Researcher: The target is a VRR-NUC domain-containing protein: MKEYTDPNPLERDFQAWLIKYAKRRGWLAQKLVSQSANGWPDVLLLRAGRVILIEAKTPLGELSGNQRIRHREILAHGGEVYCFNHDDRVAVMRLLH

The starting binder is an antibody Fv: VH: DVQLKQSGPGLVQPSQSLSITCTVSGFSDTKFGVHWVRQSPGKGLEWLGVIFYDGSKHYNAAFISRLTISKDNSKSQVFFKMNSLQANDTGIYYCGRSSSSFSIKYWGQGTSVTVSS VL: DIQMTQTTSSLSASLGDRVTISCRASQDPGIYLNWYQQKPDGTVKLLIYYIKLLLSGVPSRFSGSGSGTDYSLTISNLEQEDIATYFCQQSLEDQRTFGGGTKLEIK

Co-folded model of the target and the binder:
């Protein structure tokens, strides 16, 4: 499996902000680093029985084929999954408030 | 902020080719996908295709035989070429930058194209 | 392919009204349901993605809802600037498809 290279700074800063913001709003926030290489979302959020998976890395400017496959699988099993980047902070705040 | 500026001719003769250039500016991060969408009076909005940052492409099956999307990342430009235009290809052609959610967040101003009969 | 249908092609309402625009998908698009606004001058913007999440700068009088195959865009307290055509769109499949649009006019 090919090791991920560091993405642009905007993606790294957004992921850090996401985790910090989620924790401030009472979410358990966990990075899923070893799973993201296979298209799995980068971050798991849990609060009051609600589980949200968030993809914070989009190397191609949108979800890759593997990411799309995993997102469809998660949705088919009733899971809640989103892809967000640094342009989505307002939507994230609305979702996680 | 992010802008997509389109250039290209607005009047095309039947059987001729349409060429549009989409230039993306206002971002330091150039890693993005570019979609093409057209709007015709009778058909509304139709997605035509996408080119990703790495140069990979996906086309609407109905247009794949006559549509070519290409790009120059160093100039932040995407090129749209569609061959063999007919009267029903008349419409407004848009480029748009993809979002993280598979939607089209930023849209060009549109290029009005008339195919004279 | 997933087909999107907006059965109401045009709709007239008064300033201050609550307006609801409907959209139906031929198959469940999951959460990949988006709404776009096209102004009379041809300018297009994304309003809502993931069914109900508003883009930055979109007024809170806009809201999205729905599940399965039935979706709605609601505008509360209609304003003059909301004169536009509204399109739903599914982005689950690589082959993106749009609804036919609903043109909103003010009486």
């Amino acid at each position: 499996m090919k090791e991920y290279t560091d993405p642009n700074p905007l993606e790294r800063d957004f992921q850090a902000w996401l985790i910090k913001y989620a924790k401030r709003r009472g979410w358990l926030a966990q990075k899923l680093v070893s799973q993201s290489a296979n298209g799995w979302p980068d971050v798991l959020l849990l609060r009051a029985g609600r589980v949200i998976l968030i993809e914070a890395k989009t190397p191609l400017g949108e979800l890759s084929g593997n990411q799309r496959i995993r997102h469809r699988e998660i949705l088919a099993h009733g899971g809640e999954v989103y892809c967000f980047n640094h342009d989505d902070r307002v939507a994230v705040m609305r979702l996680l408030h | 902020d992010v802008q997509l500026k389109q250039s290209g001719p607005g009047l095309v003769q039947p059987s001729q080719s349409l060429s549009i250039t989409c230039t993306v500016s206002g971002f330091s991060d150039t890693k993005f996908g570019v979609h093409w969408v057209r709007q015709s009076p009778g058909k509304g909005l139709e997605w035509l295709g996408v080119i990703f940052y790495d140069g990979s492409k996906h086309y609407n099956a109905a247009f794949i035989s006559r549509l070519t999307i290409s790009k120059d990342n160093s100039k932040s430009q995407v090129f749209f070429k569609m061959n063999s235009l007919q009267a029903n290809d008349t419409g407004i052609y848009y480029c748009g930058r993809s979002s993280s959610s598979f939607s089209i967040k930023y849209w060009g101003q549109g290029t009005s194209v008339t195919v004279s009969s | 392919d997933i087909q999107m249908t907006q059965t109401t092609s045009s709709l007239s309402a008064s300033l201050g009204d609550r307006v609801t625009i409907s959209c139906r998908a031929s198959q469940d698009p999951g959460i990949y349901l988006n709404w776009y606004q096209q102004k009379p001058d041809g300018t297009v913007k994304l309003l809502i993605y993931y069914i109900k999440l508003l883009l930055s700068g979109v007024p809170s009088r806009f809201s999205g809802s729905g599940s399965g195959t039935d979706y709605s865009l609601t505008i509360s307290n209609l304003e003059q600037e909301d004169i536009a055509t509204y399109f739903c769109q599914q982005s689950l499949e690589d082959q993106r498809t749009f609804g036919g649009g609903t043109k909103l006019e003010i009486k």

Where do they meet?

Modeller: Structures and binding changes here are all computed predictions, not measurements. HC and LC mark the antibody's heavy and light chains, each numbered sequentially; unprefixed residues are the target's. The site includes a loop carrying L60, E62 and L63, a helix with R68, R72 and L75, a strand from V81 to F84, and the acidic pair D87 and D88.

Researcher: In the first round, is the predicted effect of HC D54->N, HC Y106->F and LC D94->N on affinity positive, negative or null?

Modeller: Negative. The salt bridge from LC D94 to R68 becomes a neutral hydrogen bond, HC N54 only grazes L60, and HC F106 loses a faint contact with D87. The pose shifts, and HC K105 also lets go of D87. Lost charge pairing may be the cost.

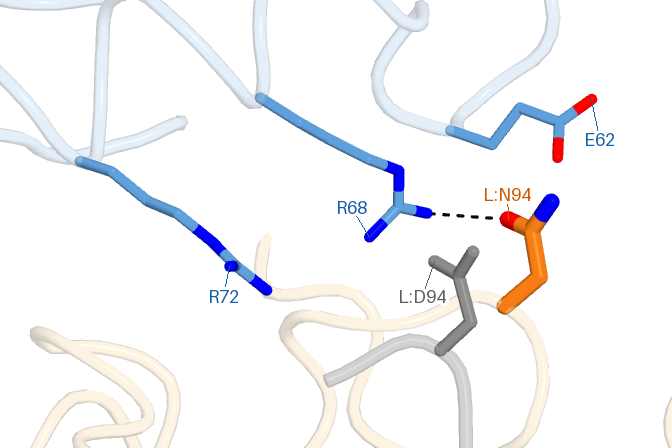
LC D94->N, with the old side chain gray, the new one orange, and target E62, R68 and R72 blue. Each close-up shows one of several predicted models, with close polar atoms joined by dashes; the description keeps to bonds found in a majority of the models.

Researcher: Gain, loss or no change from HC F32->Y, HC S100->P and HC K105->R?

Modeller: No real change is predicted, so the start remains the running best. HC Y32 adds a hydrogen bond to N85, while HC P100 rests against C83, F84 and N85 but gives up serine's hydrogen bonds. HC R105 moves the salt bridge from D87 to D88. These trades may cancel.

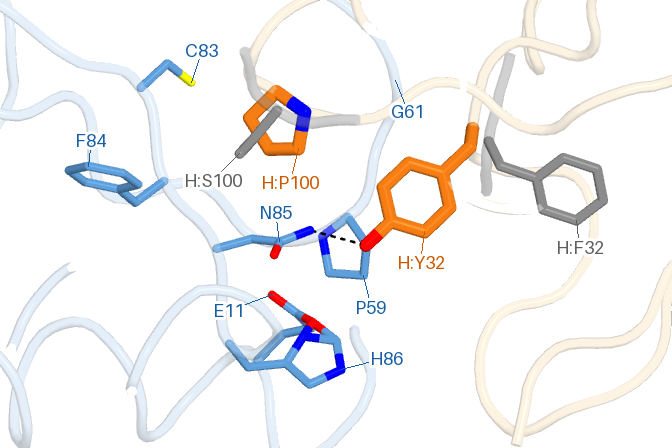
HC S100->P and HC F32->Y beside target G61, C83, F84 and N85.

Researcher: HC K105->R, LC Y49->R and LC D94->N: keep or toss, binding-wise?

Modeller: Toss; predicted binding worsens. LC R49 forms a salt bridge with D88 but lacks tyrosine's packing against D88 and A91. The other substitutions surrender salt bridges to D87 and R68, and the new pairing apparently cannot compensate.

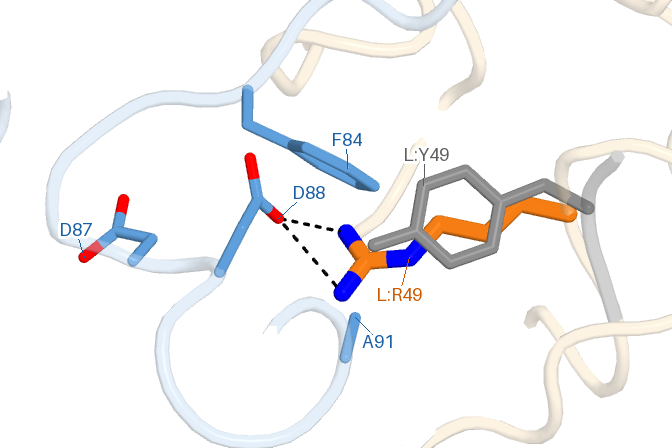
LC Y49->R with target F84, D87, D88 and A91.

Researcher: Is the HC F102->I variant predicted to bind worse than the running best?

Modeller: No, it's better, and becomes the running best. In this CDR-H3 position, phenylalanine lies against L63 and R68, whereas isoleucine retains only L63. The contacts don't explain the gain, though the ring may be an awkward fit.

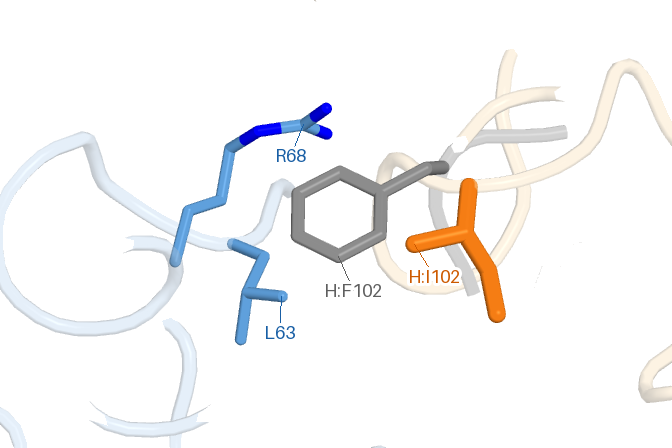
HC F102->I beside target L63 and R68.

Researcher: Is the modelled effect of HC S100->P, HC I102->R, HC K105->R and LC I31->Q positive, negative or null?

Modeller: Positive, and all four carry forward. HC R102 keeps the L63 contact and adds a salt bridge to E62, despite approaching positive R68. HC P100 extends the packing from C83 to F84 and N85, and its backbone hydrogen-bonds to that of L63. HC R105 replaces a bond to the D87 backbone with salt bridges to D87 and D88. LC Q31 trades Y82 packing for a hydrogen bond to the V81 backbone. Better charge matching plausibly helps, but no substitution is isolated.

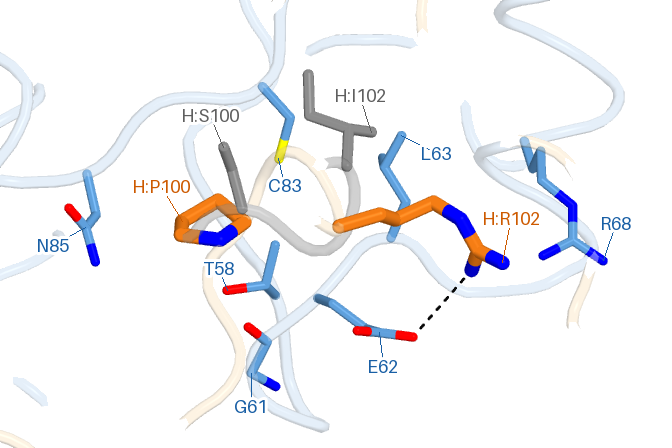
HC S100->P and HC I102->R among target E62, L63, R68, C83 and N85.

Researcher: Gain, loss or no change from HC K31->N, LC G30->L and LC L55->A?

Modeller: A predicted gain, making this the running best. LC L30 reaches L75, which glycine does not. HC position 31 stays peripheral, now brushing only P59, and LC position 55 has no lasting contact either way. Covering hydrophobic L75 is a reasonable explanation, though the three effects can't be separated.

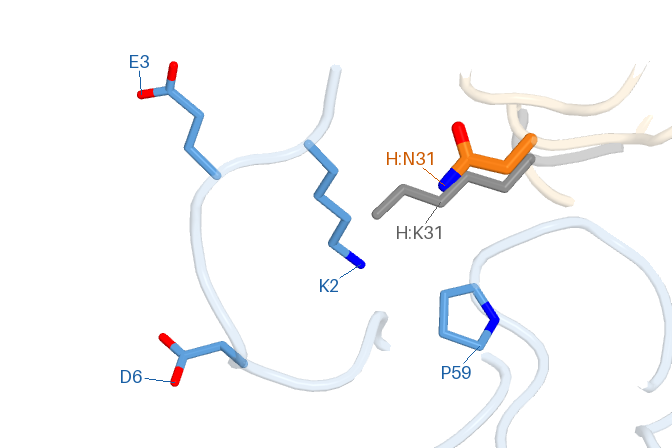
HC K31->N with target K2, E3, D6 and P59.

Researcher: HC P100->V, HC R105->K and LC L54->F: keep or toss?

Modeller: Toss; modelled binding worsens. HC V100 preserves proline's contacts, and LC F54 meets R94 as leucine does. The clearest difference is that HC K105 reaches the D87 backbone but loses the D88 salt bridge, suggesting that arginine's longer reach matters.

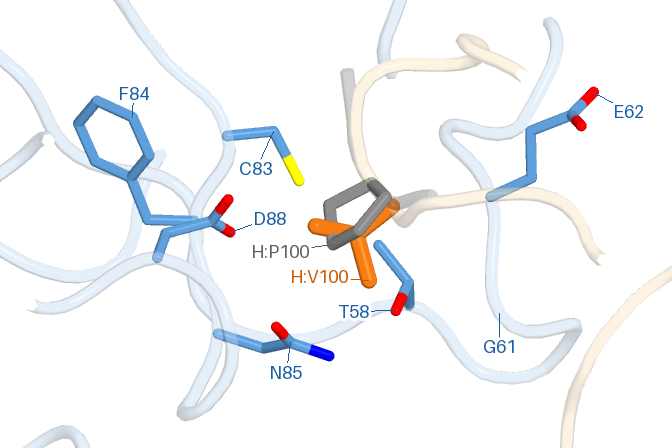
HC P100->V beside target T58, C83, F84 and N85.

Researcher: Is the variant with HC P100->L, HC R102->Y, LC Q31->V and LC L92->R worse than the running best?

Modeller: Yes, predicted binding is far worse. Much of the packing survives, but polar contacts go. HC L100 and HC Y102 lose the hydrogen bonds to the L63 backbone, and tyrosine cannot replace the E62 salt bridge. LC V31 has no side-chain amide to offer V81, and LC R92 scarcely meets R72, perhaps because like charges repel.

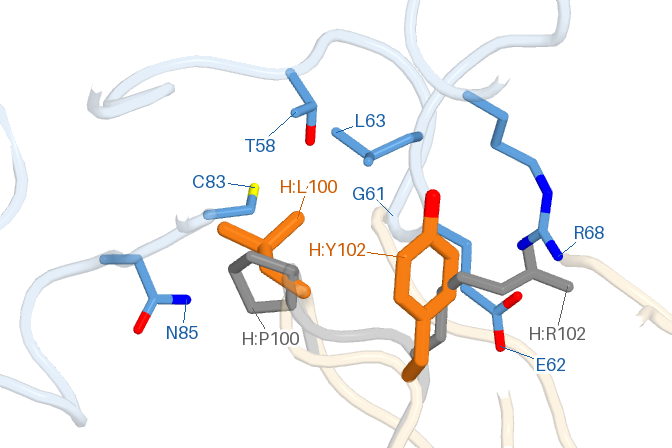
HC P100->L and HC R102->Y among target T58, E62, L63, R68 and C83.

Researcher: For HC F52->L, HC Y106->S, LC Y32->Q and LC Y49->K, is the expected effect positive, negative or null?

Modeller: Strongly negative. Removing these aromatic rings costs packing against L60, D87, L63 and D88, respectively. LC K49 gains a salt bridge to D88, but the pose shifts and HC H35 loses its hydrogen bond to E62. The rings may collectively help seat the antibody.

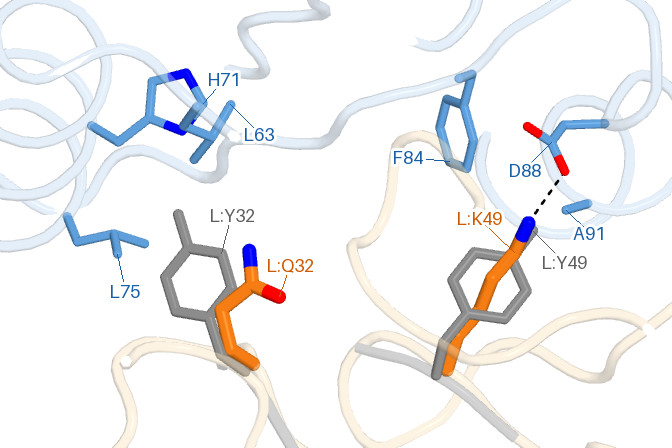
LC Y49->K and LC Y32->Q with target L63, H71, L75 and D88.

Researcher: Gain, loss or no change from HC F52->L, HC S98->Y, HC R102->E and LC Y50->R?

Modeller: A large predicted loss, with a shifted pose. HC E102 abandons E62 and L63 to pair with R68 and R72. HC L52 loses L60, HC Y98 loses the bond to the G61 backbone, and LC R50 leaves C83 and F84 for the V81 backbone. The new salt bridges seem a poor exchange for that hold on the loop and strand.

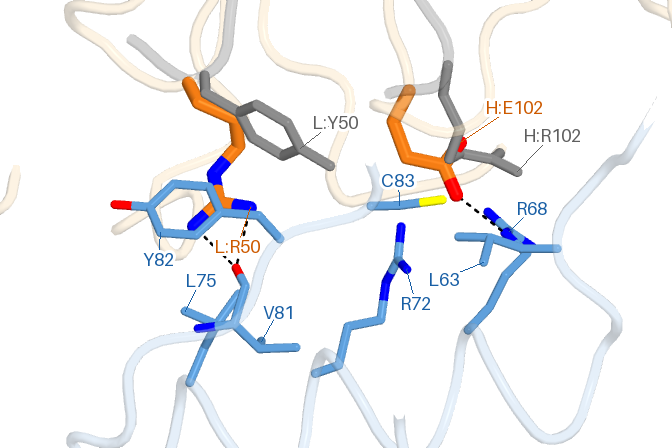
HC R102->E and LC Y50->R with target L63, R68, R72, V81 and Y82.

Researcher: HC D54->E: keep or toss?

Modeller: Either. Predicted binding is about the same, so the running best keeps aspartate. The longer glutamate turns a glancing L60 contact into closer packing, while HC R102 loses its packing against E62, possibly offsetting it.

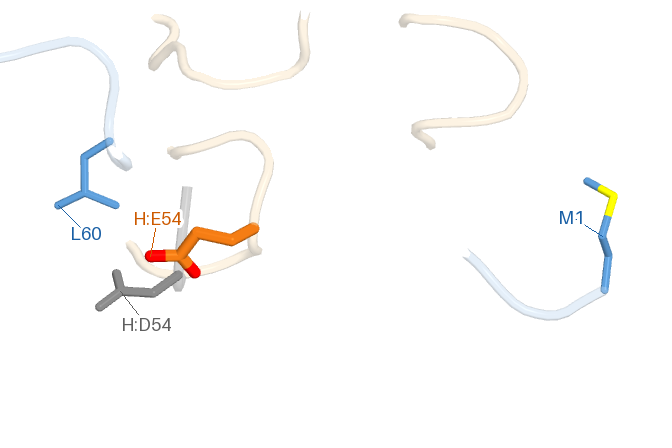
HC D54->E with target M1 and L60.

Researcher: Is the variant with HC N31->D, HC F52->Y, HC R105->K and LC L92->Y predicted to bind worse than the running best?

Modeller: Yes, worse. HC Y52 keeps the ring's contacts and adds a hydrogen bond to E62, while HC D31 remains peripheral. However, HC K105 again drops the D88 salt bridge, LC Y92 moves its backbone bond from R72 to R68, and LC L30 leaves L75. The blame can't be assigned to one substitution.

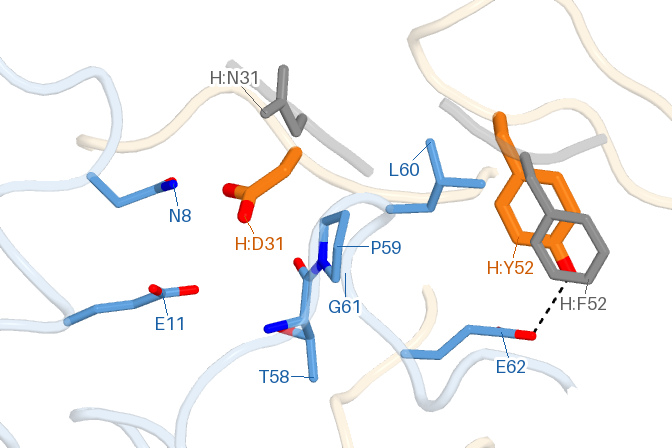
HC N31->D and HC F52->Y beside target P59, L60, G61 and E62.

Researcher: Is the computed effect of HC F52->I on affinity positive, negative or null?

Modeller: Negative. Phenylalanine spans L60 and E62, but isoleucine reaches only E62. HC P100 and HC R102 also lose their bonds to the L63 backbone. Coming from a lone substitution, this suggests the ring helps align the target loop with CDR-H3.

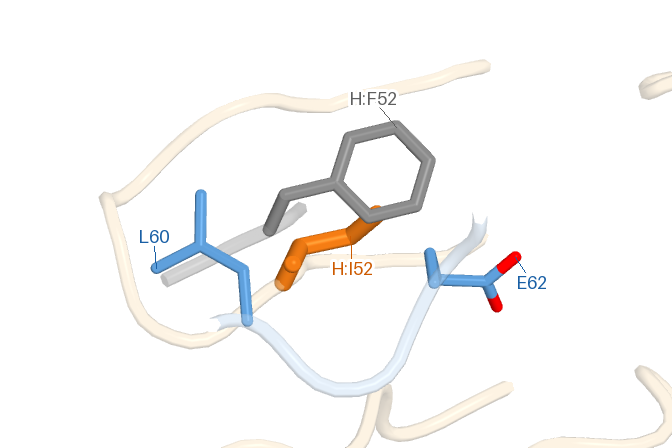
HC F52->I beside target L60 and E62.

Researcher: Gain, loss or no change from HC Y53->W?

Modeller: Essentially no change is predicted, and tyrosine stays. Neither ring engages the target consistently, so the extra bulk probably has little to act on.

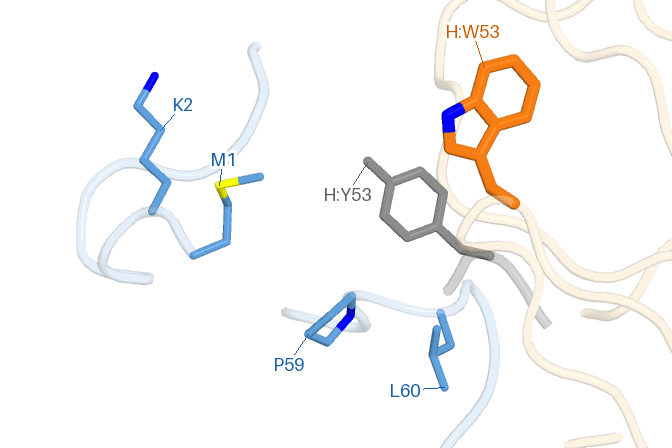
HC Y53->W with target M1, K2, P59 and L60.

Researcher: HC Y53->P, HC S99->A, LC Q31->E and LC Y32->F: keep or toss?

Modeller: Toss; predicted binding worsens greatly, and the antibody sits in a different pose. LC E31 leaves L75 and V81 for W17 and R89, while LC F32 leaves L63 for W17, R89 and M93. Neither new HC residue holds the target. Proline might reshape its loop, but the cause of the move is unresolved.

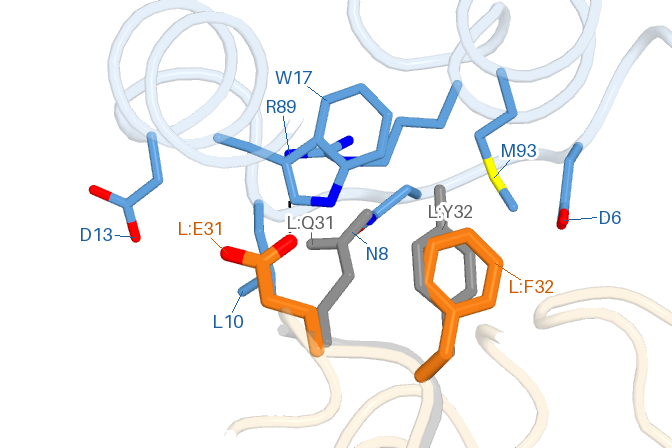
LC Y32->F and LC Q31->E near target W17, R89 and M93, with the old binder laid onto the new pose.

Researcher: Is the HC F52->S variant worse than the running best?

Modeller: Yes, modelled binding is worse. Small, polar serine loses L60 and hardly reaches E62. The bonds from HC H35 to E62 and from HC P100 to L63 disappear too, again suggesting that the ring supports neighbouring contacts.

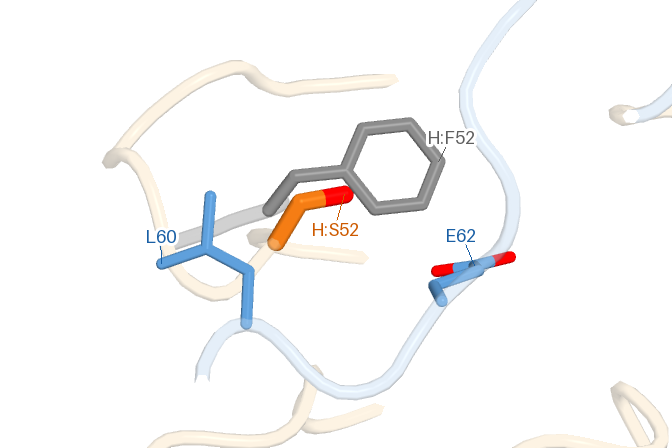
HC F52->S beside target L60 and E62.

Researcher: Is the predicted effect of HC P100->Y positive, negative or null?

Modeller: Negative. Tyrosine retains C83 and F84 and reaches E55, A56, K57 and P59, but gives up T58, N85 and the L63 backbone bond. HC H35, HC S98 and HC R102 each lose an interaction with E62. The large ring appears to gain its reach by disturbing the fit nearby.

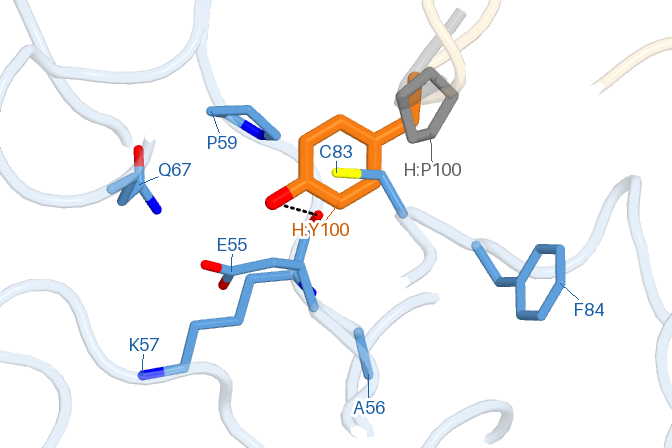
HC P100->Y among target E55, A56, K57, P59, C83 and F84.

Researcher: Gain, loss or no change from HC S28->H, HC D29->F, HC N31->E and LC Y49->E?

Modeller: A large predicted loss. HC H28 settles against L10 and H86, and HC E31 against P59, while HC F29 finds no stable partner. LC E49 replaces tyrosine's hydrogen bond and packing at D88 with a nearby negative charge. Repulsion is a likely contributor, though this round doesn't isolate it.

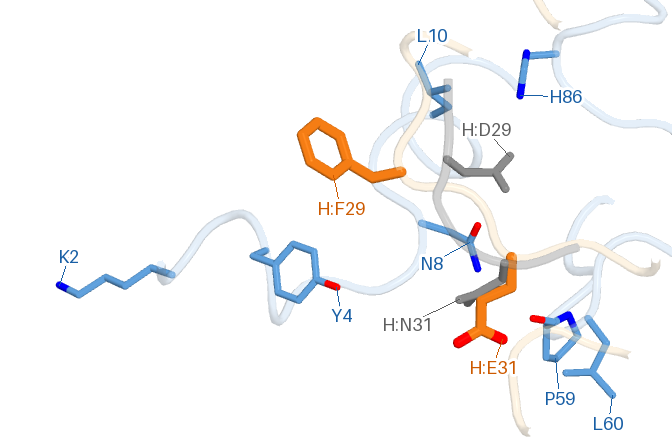
HC N31->E and HC D29->F with target N8, L10, P59 and H86.

Researcher: Which design is best overall?

Modeller: The one from round six, predicted to bind far better than the start, with a confidently modelled interface. It carries HC K31->N, HC S100->P, HC F102->R by way of isoleucine, HC K105->R, LC G30->L, LC I31->Q and LC L55->A.

Its sequence is: VH: DVQLKQSGPGLVQPSQSLSITCTVSGFSDTNFGVHWVRQSPGKGLEWLGVIFYDGSKHYNAAFISRLTISKDNSKSQVFFKMNSLQANDTGIYYCGRSSPSRSIRYWGQGTSVTVSS VL: DIQMTQTTSSLSASLGDRVTISCRASQDPLQYLNWYQQKPDGTVKLLIYYIKLLASGVPSRFSGSGSGTDYSLTISNLEQEDIATYFCQQSLEDQRTFGGGTKLEIK

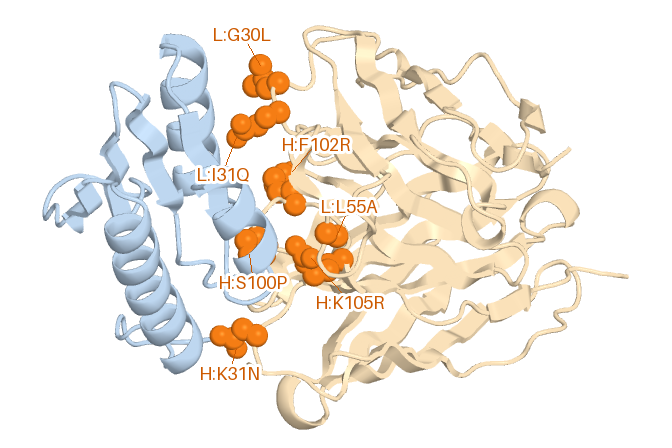
The whole final complex, with the target pale blue, the binder pale orange, and side chains that differ from the start as orange spheres.

Researcher: What does this target want from a binder?

Modeller: The predictions favor a close fit around the L60 to L63 loop. That means an aromatic ring at HC 52, a compact residue such as proline at HC 100, and polar or positive partners for E62: HC H35, HC R102 and LC R96. Single substitutions argue directly against isoleucine or serine at HC 52 and tyrosine at HC 100.

The remaining preferences rest on combined substitutions. At D87 and D88, the predictions favor arginine at HC 105 and hydrogen-bonding tyrosines at HC 106 and LC 49. Along the helix, they favor leucines at LC 30 and LC 92, against L75 and R72, and an acid at LC 94 for R68. The strand's backbone suits hydrogen-bonding side chains such as LC Q31 and LC Y50.

HC 53 and HC 54 appear to tolerate conservative changes. Avoid placing an acid beside D88, stripping several interface rings at once, or adding contacts at the expense of those to E62 and the L63 backbone.